Designing a minibinder against a DUF4871 domain-containing protein

The starting design is a helical minibinder of 66 residues, modelled against a DUF4871 domain-containing protein from Bacillales.

Target sequence: MKFWLPLFGVLLLLAACADDKKEAWQESEFFESGSFRMLGIKDKVGFIYDREILPFTANQPNKYMWHFWGDEDVLKGDIKVTAAFEEEPEQKIEILYDKIGFLSAHNGADYHIPSIMELPQVGMWKLEVYLDDKIFDTIYVEVM

Starting binder sequence: NEEEEDEKGKEIFEKLARQFRKILKSGKNEEDAEALAKTLQKIVLKSAIPQEDFLELLREYKEAYR

Predicted starting complex, target first:
């Protein structure tokens, strides 16, 4: 009795698809507002930053002017920003905390606040922005 | 007090920014401009001066020496 049982066949490419896929973090978009270049999410949240003028360098503190868009129903409570390094995403550093004051137009935004930011590692960082204890948005920045 | 220190910081920043721009106009002495830029940066960090005022000076610096 001839059993032809072509066995295979093994498209083990599916095993490759079972590989854990860590999406590499991608730096957020740059946009222009009030004649300044900003990193973040246009019309929502960002900070003045221009890599060509003054790069975000590891272990170098710099002042970054954060800008927020929204009315009083959106921009209320506390602002908090935490930073996490791509290779150690569970280790978070708080880089900004303050209470939202009176809104006032500046550079095309509805609220602005300075932060002295310094990050200890070269590479991609995730900045999670919280308003009133709720995640508002996430900004990714490459530190050099 | 804090208001007095901010006024001093702004006054010093403006004075040094004028000196910085004079160096940039010459297109020479880049080492002196760089040293002064570092001083201006330190003043911005310790004062209420907006970062954008310093970034404008750095943009002028890059144009002057490039």
């Amino acid at each position: 009795m001839k059993f032809w049982l072509p066995l295979f066949g093994v498209l083990l490419l599916l095993a490759a698809c079972a590989d854990d896929k860590k999406e590499a973090w991608q730096e957020s978009e740059f946009f222009e507002s009030g004649s300044f270049r900003m990193l973040g999410i246009k019309d929502k949240v960002g900070f003045i930053y221009d890599r060509e003028i003054l790069p975000f360098t590891a272990n170098q503190p710099n002042k970054y002017m954060w800008h927020f868009w929204g009315d009083e129903d959106v921009l209320k409570g506390d602002i908090k920003v935490t930073a996490a390094f791509e290779e150690e995403p569970e280790q978070k550093i708080e880089i900004l905390y303050d209470k939202i004051g009176f809104l006032s137009a500046h550079n095309g935004a509805d609220y602005h606040i300075p932060s002295i930011m310094e990050l200890p590692q070269v590479g991609m960082w995730k900045l999670e922005v919280y308003l009133d204890d709720k995640i508002f948005d996430t900004i990714y920045v490459e530190v050099m | 007090n804090e208001e007095e220190e901010d006024e001093k910081g702004k006054e010093i920043f403006e004075k040094l920014a004028r000196q910085f721009r004079k160096i940039l106009k010459s297109g020479k002495n880049e080492e002196d401009a760089e040293a002064l830029a570092k001083t201006l940066q330190k003043i911005v960090l310790k004062s209420a001066i907006p970062q954008e005022d310093f970034l404008e000076l750095l943009r002028e610096y890059k144009e002057a020496y490039r």

The binder meets the target with its second helix, its third helix and the loop between them. The second helix and loop lie along the target's strand residues N62 and K63, with binder V44, S47 and I49 hydrogen bonding to K63 through their backbones. The third helix covers target F36, I48 and M65 and a loop containing target I53 and L54.

All structures and outcomes here are computed predictions, and none is measured in the laboratory. Each trial alters the working design, the best binder so far, and is compared with it.

1. What happens with L to I at position 45 and E to H at position 52? Predicted affinity falls sharply. Binder L45, in the second helix, rests against target N62 and K63, while binder E52, in the third, touches target F36 and I48 and hydrogen bonds to N107. The variant cannot be placed reliably on the target, and either change could be responsible.

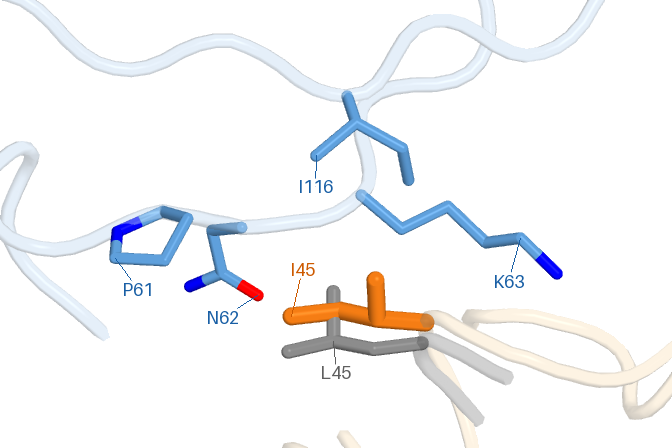
The L to I change at binder position 45 near target P61, N62, K63 and I116, with the old side chain gray, the new one orange and target residues blue. In every panel, a dashed line is a polar contact in that particular model; the text follows the consensus of the predictions, so the two can differ.

2. How does F to L at position 54 fare? Predicted binding is improved, and this becomes the working design. Both side chains, in the third helix, only graze the target's own L54. Elsewhere, binder L45 trades target K63 for P61, and binder K62 leaves target I53. The smaller leucine may let the helices settle differently, though the contacts give no clear explanation.

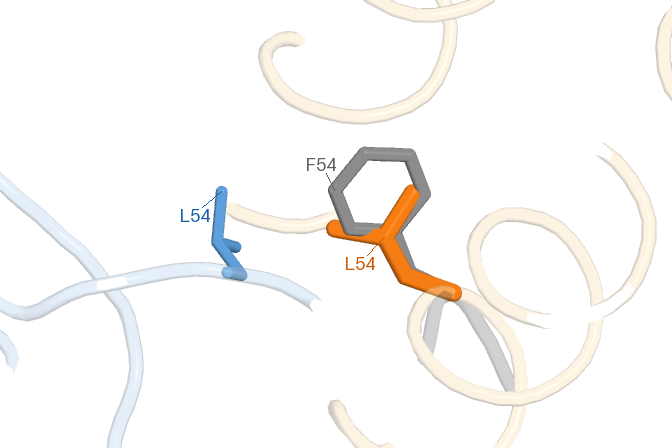
The F to L change at binder position 54, beside target L54.

3. Does L to T at position 16 make a difference? Predicted binding is essentially unchanged, so the working design keeps leucine. This position lies in the first helix, where neither side chain makes lasting contact with the target, which probably explains the indifference.

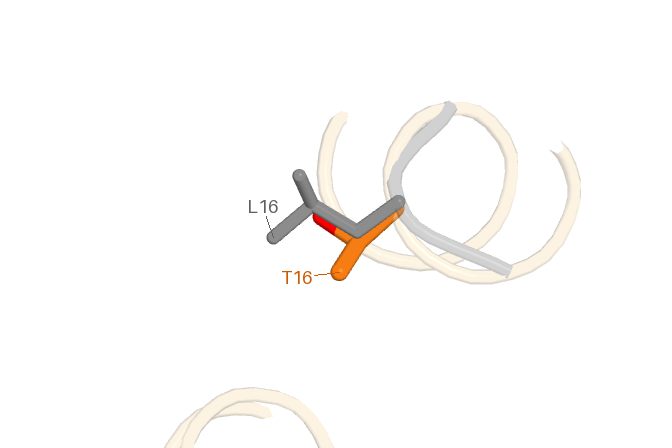
The L to T change at binder position 16, with no target residue close enough to draw.

4. What about E to L at position 52? The binder is much less likely to bind, by the model. In the working design, this glutamate lies against target F36 and I48 and hydrogen bonds to H106 and N107. Leucine offers a greasy surface but cannot form those bonds, which may be why no dependable complex emerges. The glutamate stays.

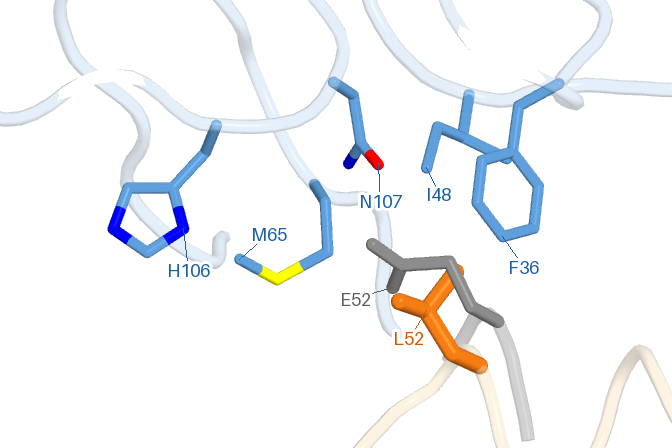
The E to L change at binder position 52, among target F36, I48, H106 and N107.

5. How does the design respond to L to K at position 58? The predicted effect is strongly negative. In the third helix, lysine rests on target L54 just as leucine does, and binder Q51 even gains contact with target Y64. The likely cost is a charged group brought up against a hydrophobic patch, where it has less access to water.

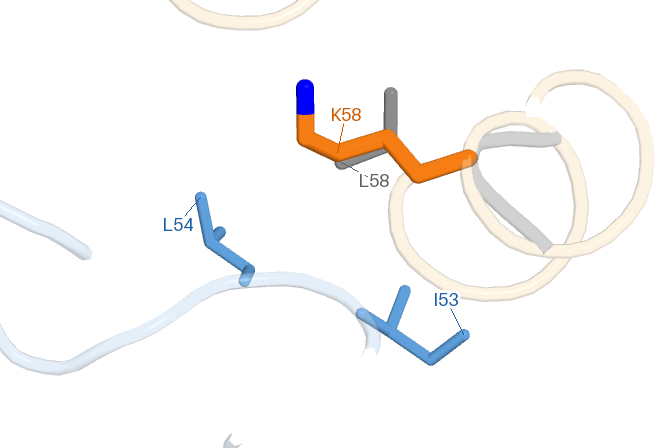
The L to K change at binder position 58, next to target I53 and L54.

6. What comes of Q to L at position 41? The variant underperforms in silico. In the working design this second-helix glutamine leans on target L54, whereas leucine merely brushes target N62. Binder L45 regains target K63 and binder Q51 adds a hydrogen bond to the backbone of target M65, but these gains apparently fail to make up for losing glutamine's reach and polar tip.

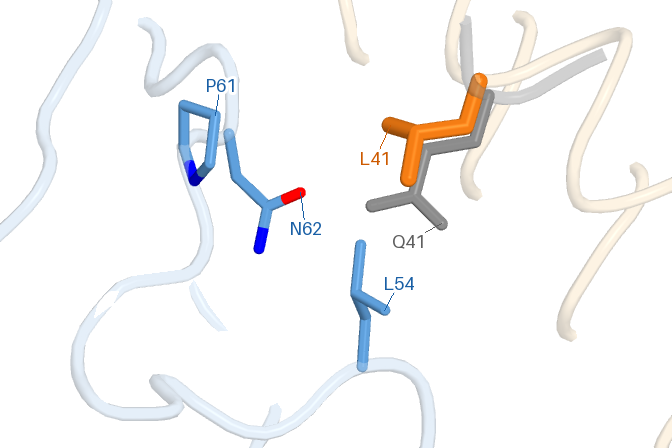
The Q to L change at binder position 41, near target L54, P61 and N62.

7. Now what of Q to L at position 51 with L to R at position 58? Predicted binding is greatly reduced. Binder Q51, early in the third helix, hydrogen bonds to target N62 and the backbone of K63, and lies against K63 and M65. Binder L58 covers target L54. The variant, whose position on the target is uncertain, removes a polar group from one site and adds a charge at the other, so the two effects cannot be separated.

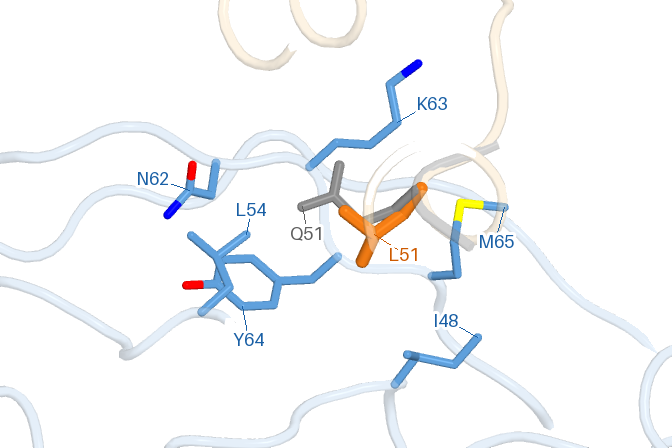
The Q to L change at binder position 51, near target N62, K63, Y64 and M65.

8. How does L to I at position 58 compare? Predicted affinity falls. Where leucine touches target L54, isoleucine touches target I53 instead, and binder K62 also picks up I53. Both side chains are hydrophobic and equal in size, so shape probably matters: isoleucine branches closer to the backbone and suits a helix less well.

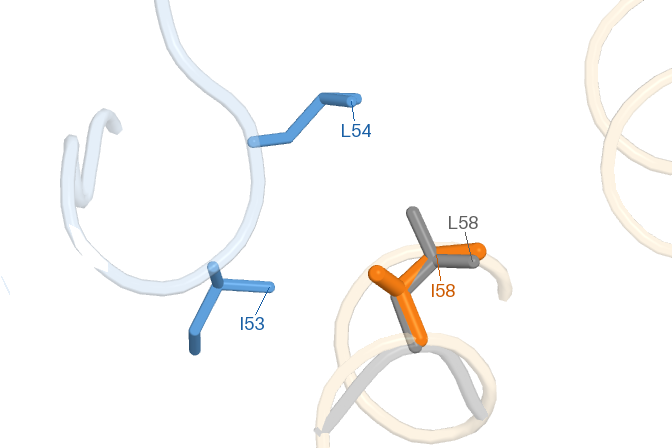
The L to I change at binder position 58, beside target I53 and L54.

9. What follows from L to F at position 58 plus K to L at position 62? Predicted binding stays about level, and neither change is kept. Phenylalanine preserves the contact with target L54. Further along the third helix, binder K62 forms a salt bridge with the target's E52 and hydrogen bonds to its backbone, while the replacement leucine rests on target I53. Hydrophobic contact may compensate for the lost polar bonds, or one change may offset the other.

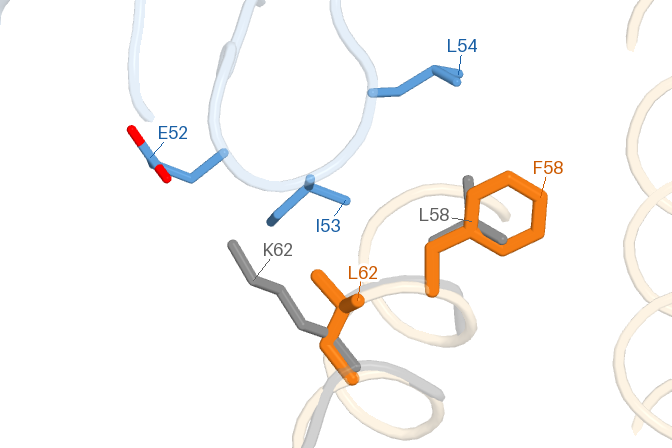
The L to F change at binder position 58 and K to L change at 62, with target E52, I53 and L54.

10. What does E to I at position 52 do? The binder is less likely to bind, by the model. Isoleucine keeps glutamate's contact with target F36 but loses I48 and the hydrogen bonds to H106 and N107. Neighboring binder Q51 leaves target M65 for I48 and Y64, hydrogen bonding to the I48 backbone. That rearrangement may cushion the loss, which is smaller than with leucine.

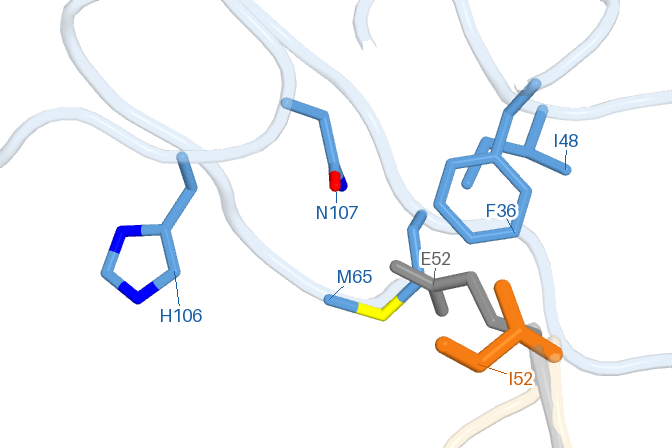
The E to I change at binder position 52, among target F36, I48, H106 and N107.

11. What is the effect of L to A at position 45? Predicted affinity drops steeply. In the working design, this leucine nestles against target P61, N62 and I116. Alanine's lone methyl group is probably too short to fill that space, and the model finds no convincing way to seat the variant.

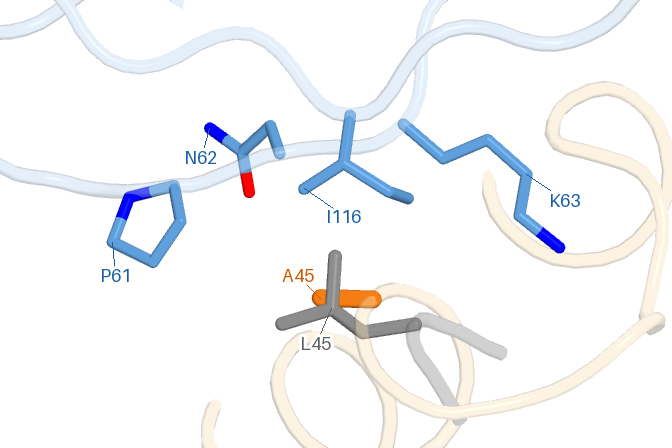
The L to A change at binder position 45, near target P61, N62 and I116.

12. How do E to L at position 52 and K to H at position 62 fare together? The variant underperforms badly in silico. The changes remove the glutamate that bonds to target H106 and N107 and the lysine that pairs with target E52, and no trustworthy arrangement results. Leucine at 52 causes a large predicted loss by itself in trial 4, so little can be learned about the histidine.

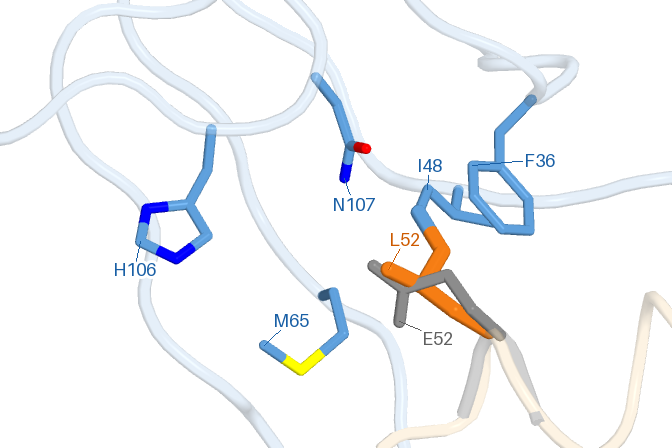
The E to L change at binder position 52, with target F36, I48, H106 and N107.

13. What about L to R at position 58 alone? The predicted effect is large and negative. Leucine sits against target L54, while arginine only skims I53 and L54. As with lysine, a charged side chain seems poorly matched to this greasy patch. This change could account for trial 7 by itself, leaving the role of binder Q51 open.

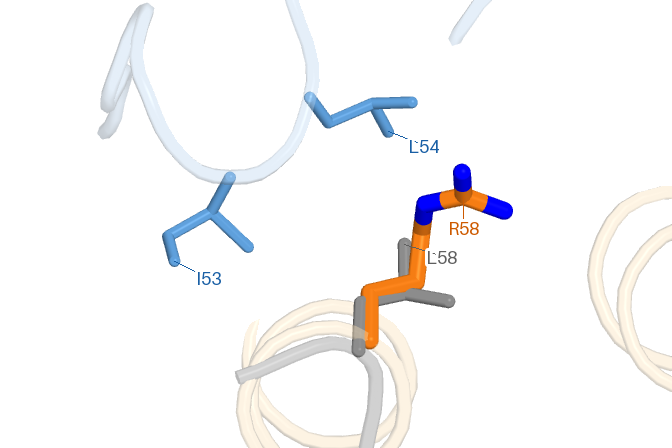
The L to R change at binder position 58, next to target I53 and L54.

14. What happens with E to R at position 52 and L to F at position 55? Predicted binding is heavily reduced. Arginine reverses the charge of the residue that bonds to target H106 and N107, and phenylalanine adds bulk where binder L55 meets target L54. The resulting complex is too uncertain to interpret. Other results at 52 cast suspicion on the arginine, but neither change is isolated.

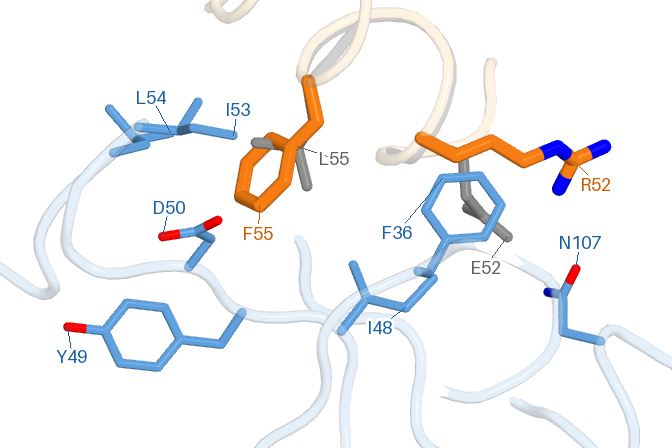
The E to R change at binder position 52 and L to F change at 55, near target F36, I48, I53, L54 and N107.

15. What do N to G at position 29 and A to S at position 48 bring? The variant outperforms in silico, and both changes enter the working design. Position 29, in a binder loop, has no persistent target contact with either residue. At 48, in the loop before the third helix, serine touches target K63 as lightly as alanine does. The contacts do not explain the gain. Loop shape might, but neither change can be credited alone.

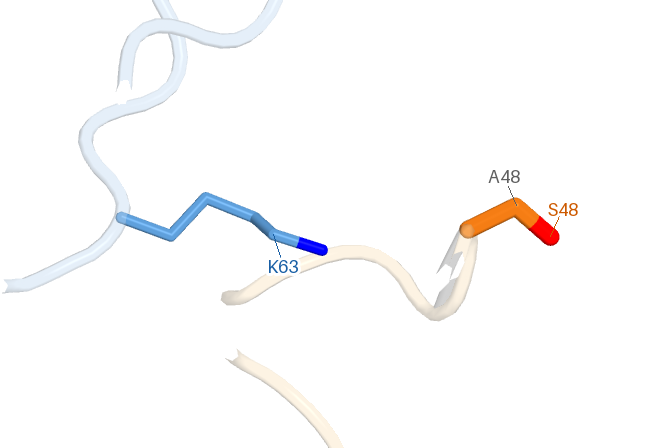
The A to S change at binder position 48, beside target K63.

16. How about I to V at position 49 with E to K at position 63? Predicted affinity declines. In the binder's loop, valine retains isoleucine's backbone hydrogen bond to target K63. The binder's own position 63, in the third helix, stays essentially clear of the target before and after. Binder Q51 loses target M65, suggesting a small shift, but which change lies behind the decline is unclear.

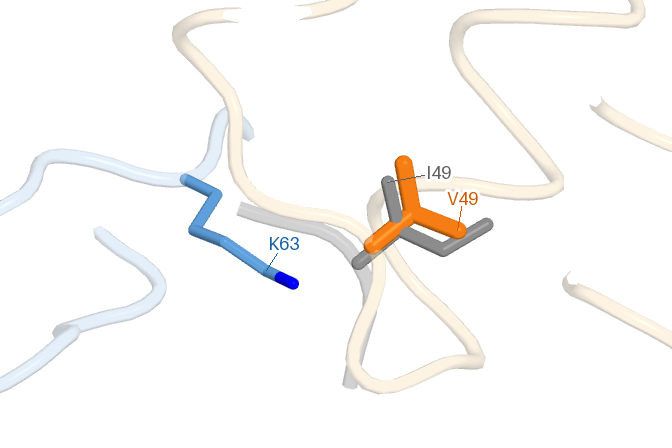
The I to V change at binder position 49, beside target K63.

17. What does E to L at position 52 do in the updated working design? It is far less likely to bind, by the model. Leucine touches target F36 but gives up glutamate's contact with I48 and its hydrogen bonds to H106 and N107. Binder V44 also stops resting against target K63, Q51 leaves target M65, and E56 leaves target F36. These scattered losses suggest that the glutamate helps position the whole binder.

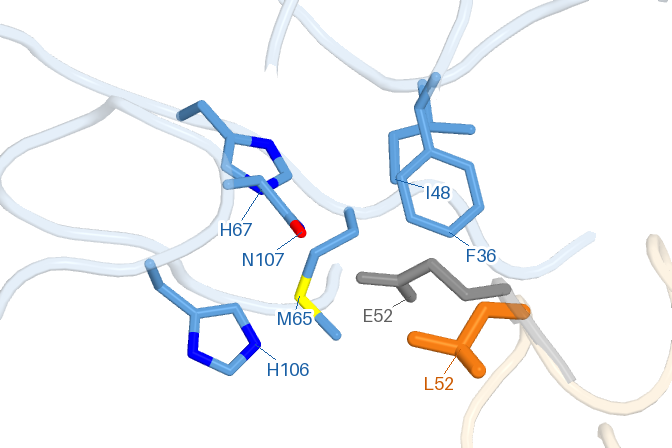
The E to L change at binder position 52, among target F36, I48, H67, H106 and N107.

18. How does L to Q at position 58 turn out? Predicted binding is sharply reduced. Leucine now spans target I53 and L54, whereas glutamine touches only I53. Since glutamine is neutral, charge alone cannot explain the results here, and the patch seems to disfavor polar side chains generally.

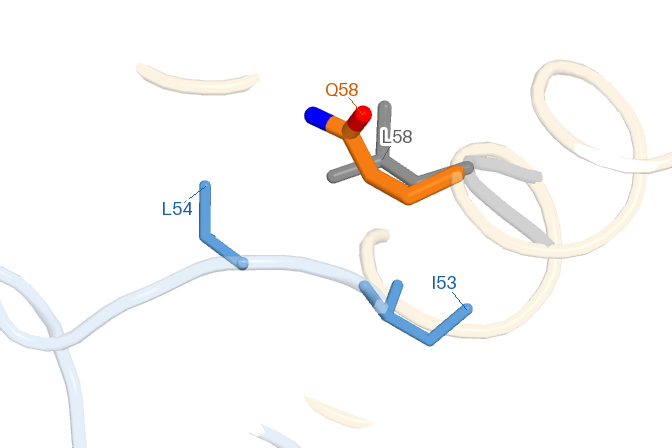
The L to Q change at binder position 58, beside target I53 and L54.

The best design overall is the one from trial 15, carrying F to L at position 54, N to G at position 29 and A to S at position 48. It far outperforms the starting design in silico, and its interface is predicted with confidence.

Final binder sequence: NEEEEDEKGKEIFEKLARQFRKILKSGKGEEDAEALAKTLQKIVLKSSIPQEDLLELLREYKEAYR

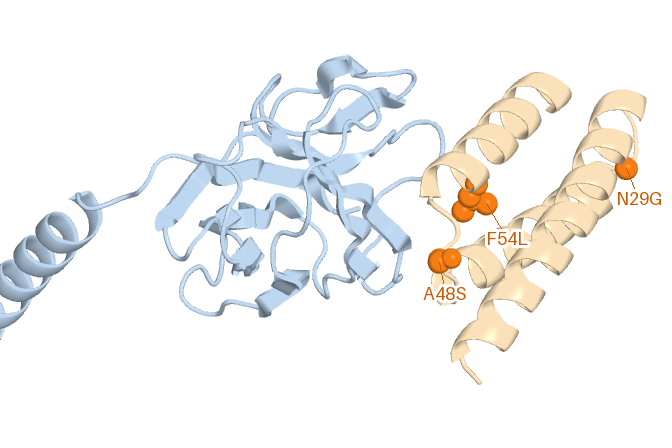
The whole final complex, with the target pale blue, the binder pale orange and side chains that differ from the start as orange spheres.

For this target, the predictions favor glutamate at binder position 52, lying across target F36 and I48 while hydrogen bonding to H106 and N107. They favor leucine at 45 against target P61, N62 and I116, and leucine at 58 over target I53 and L54, although phenylalanine at 58 is tolerated alongside leucine at 62. At 41 they prefer glutamine, which in the final design touches target L54 and hydrogen bonds to N62.

The backbone bonds from binder V44, S47 and I49 to target K63 persist in the final design, as do the contacts of binder Q51 and L55, though none is tested in isolation. At the margins, the predictions favor leucine over phenylalanine at binder position 54, and glycine at 29 together with serine at 48. They weigh most heavily against replacing the glutamate at 52, trimming 45 to alanine, or putting a charged or polar side chain at 58.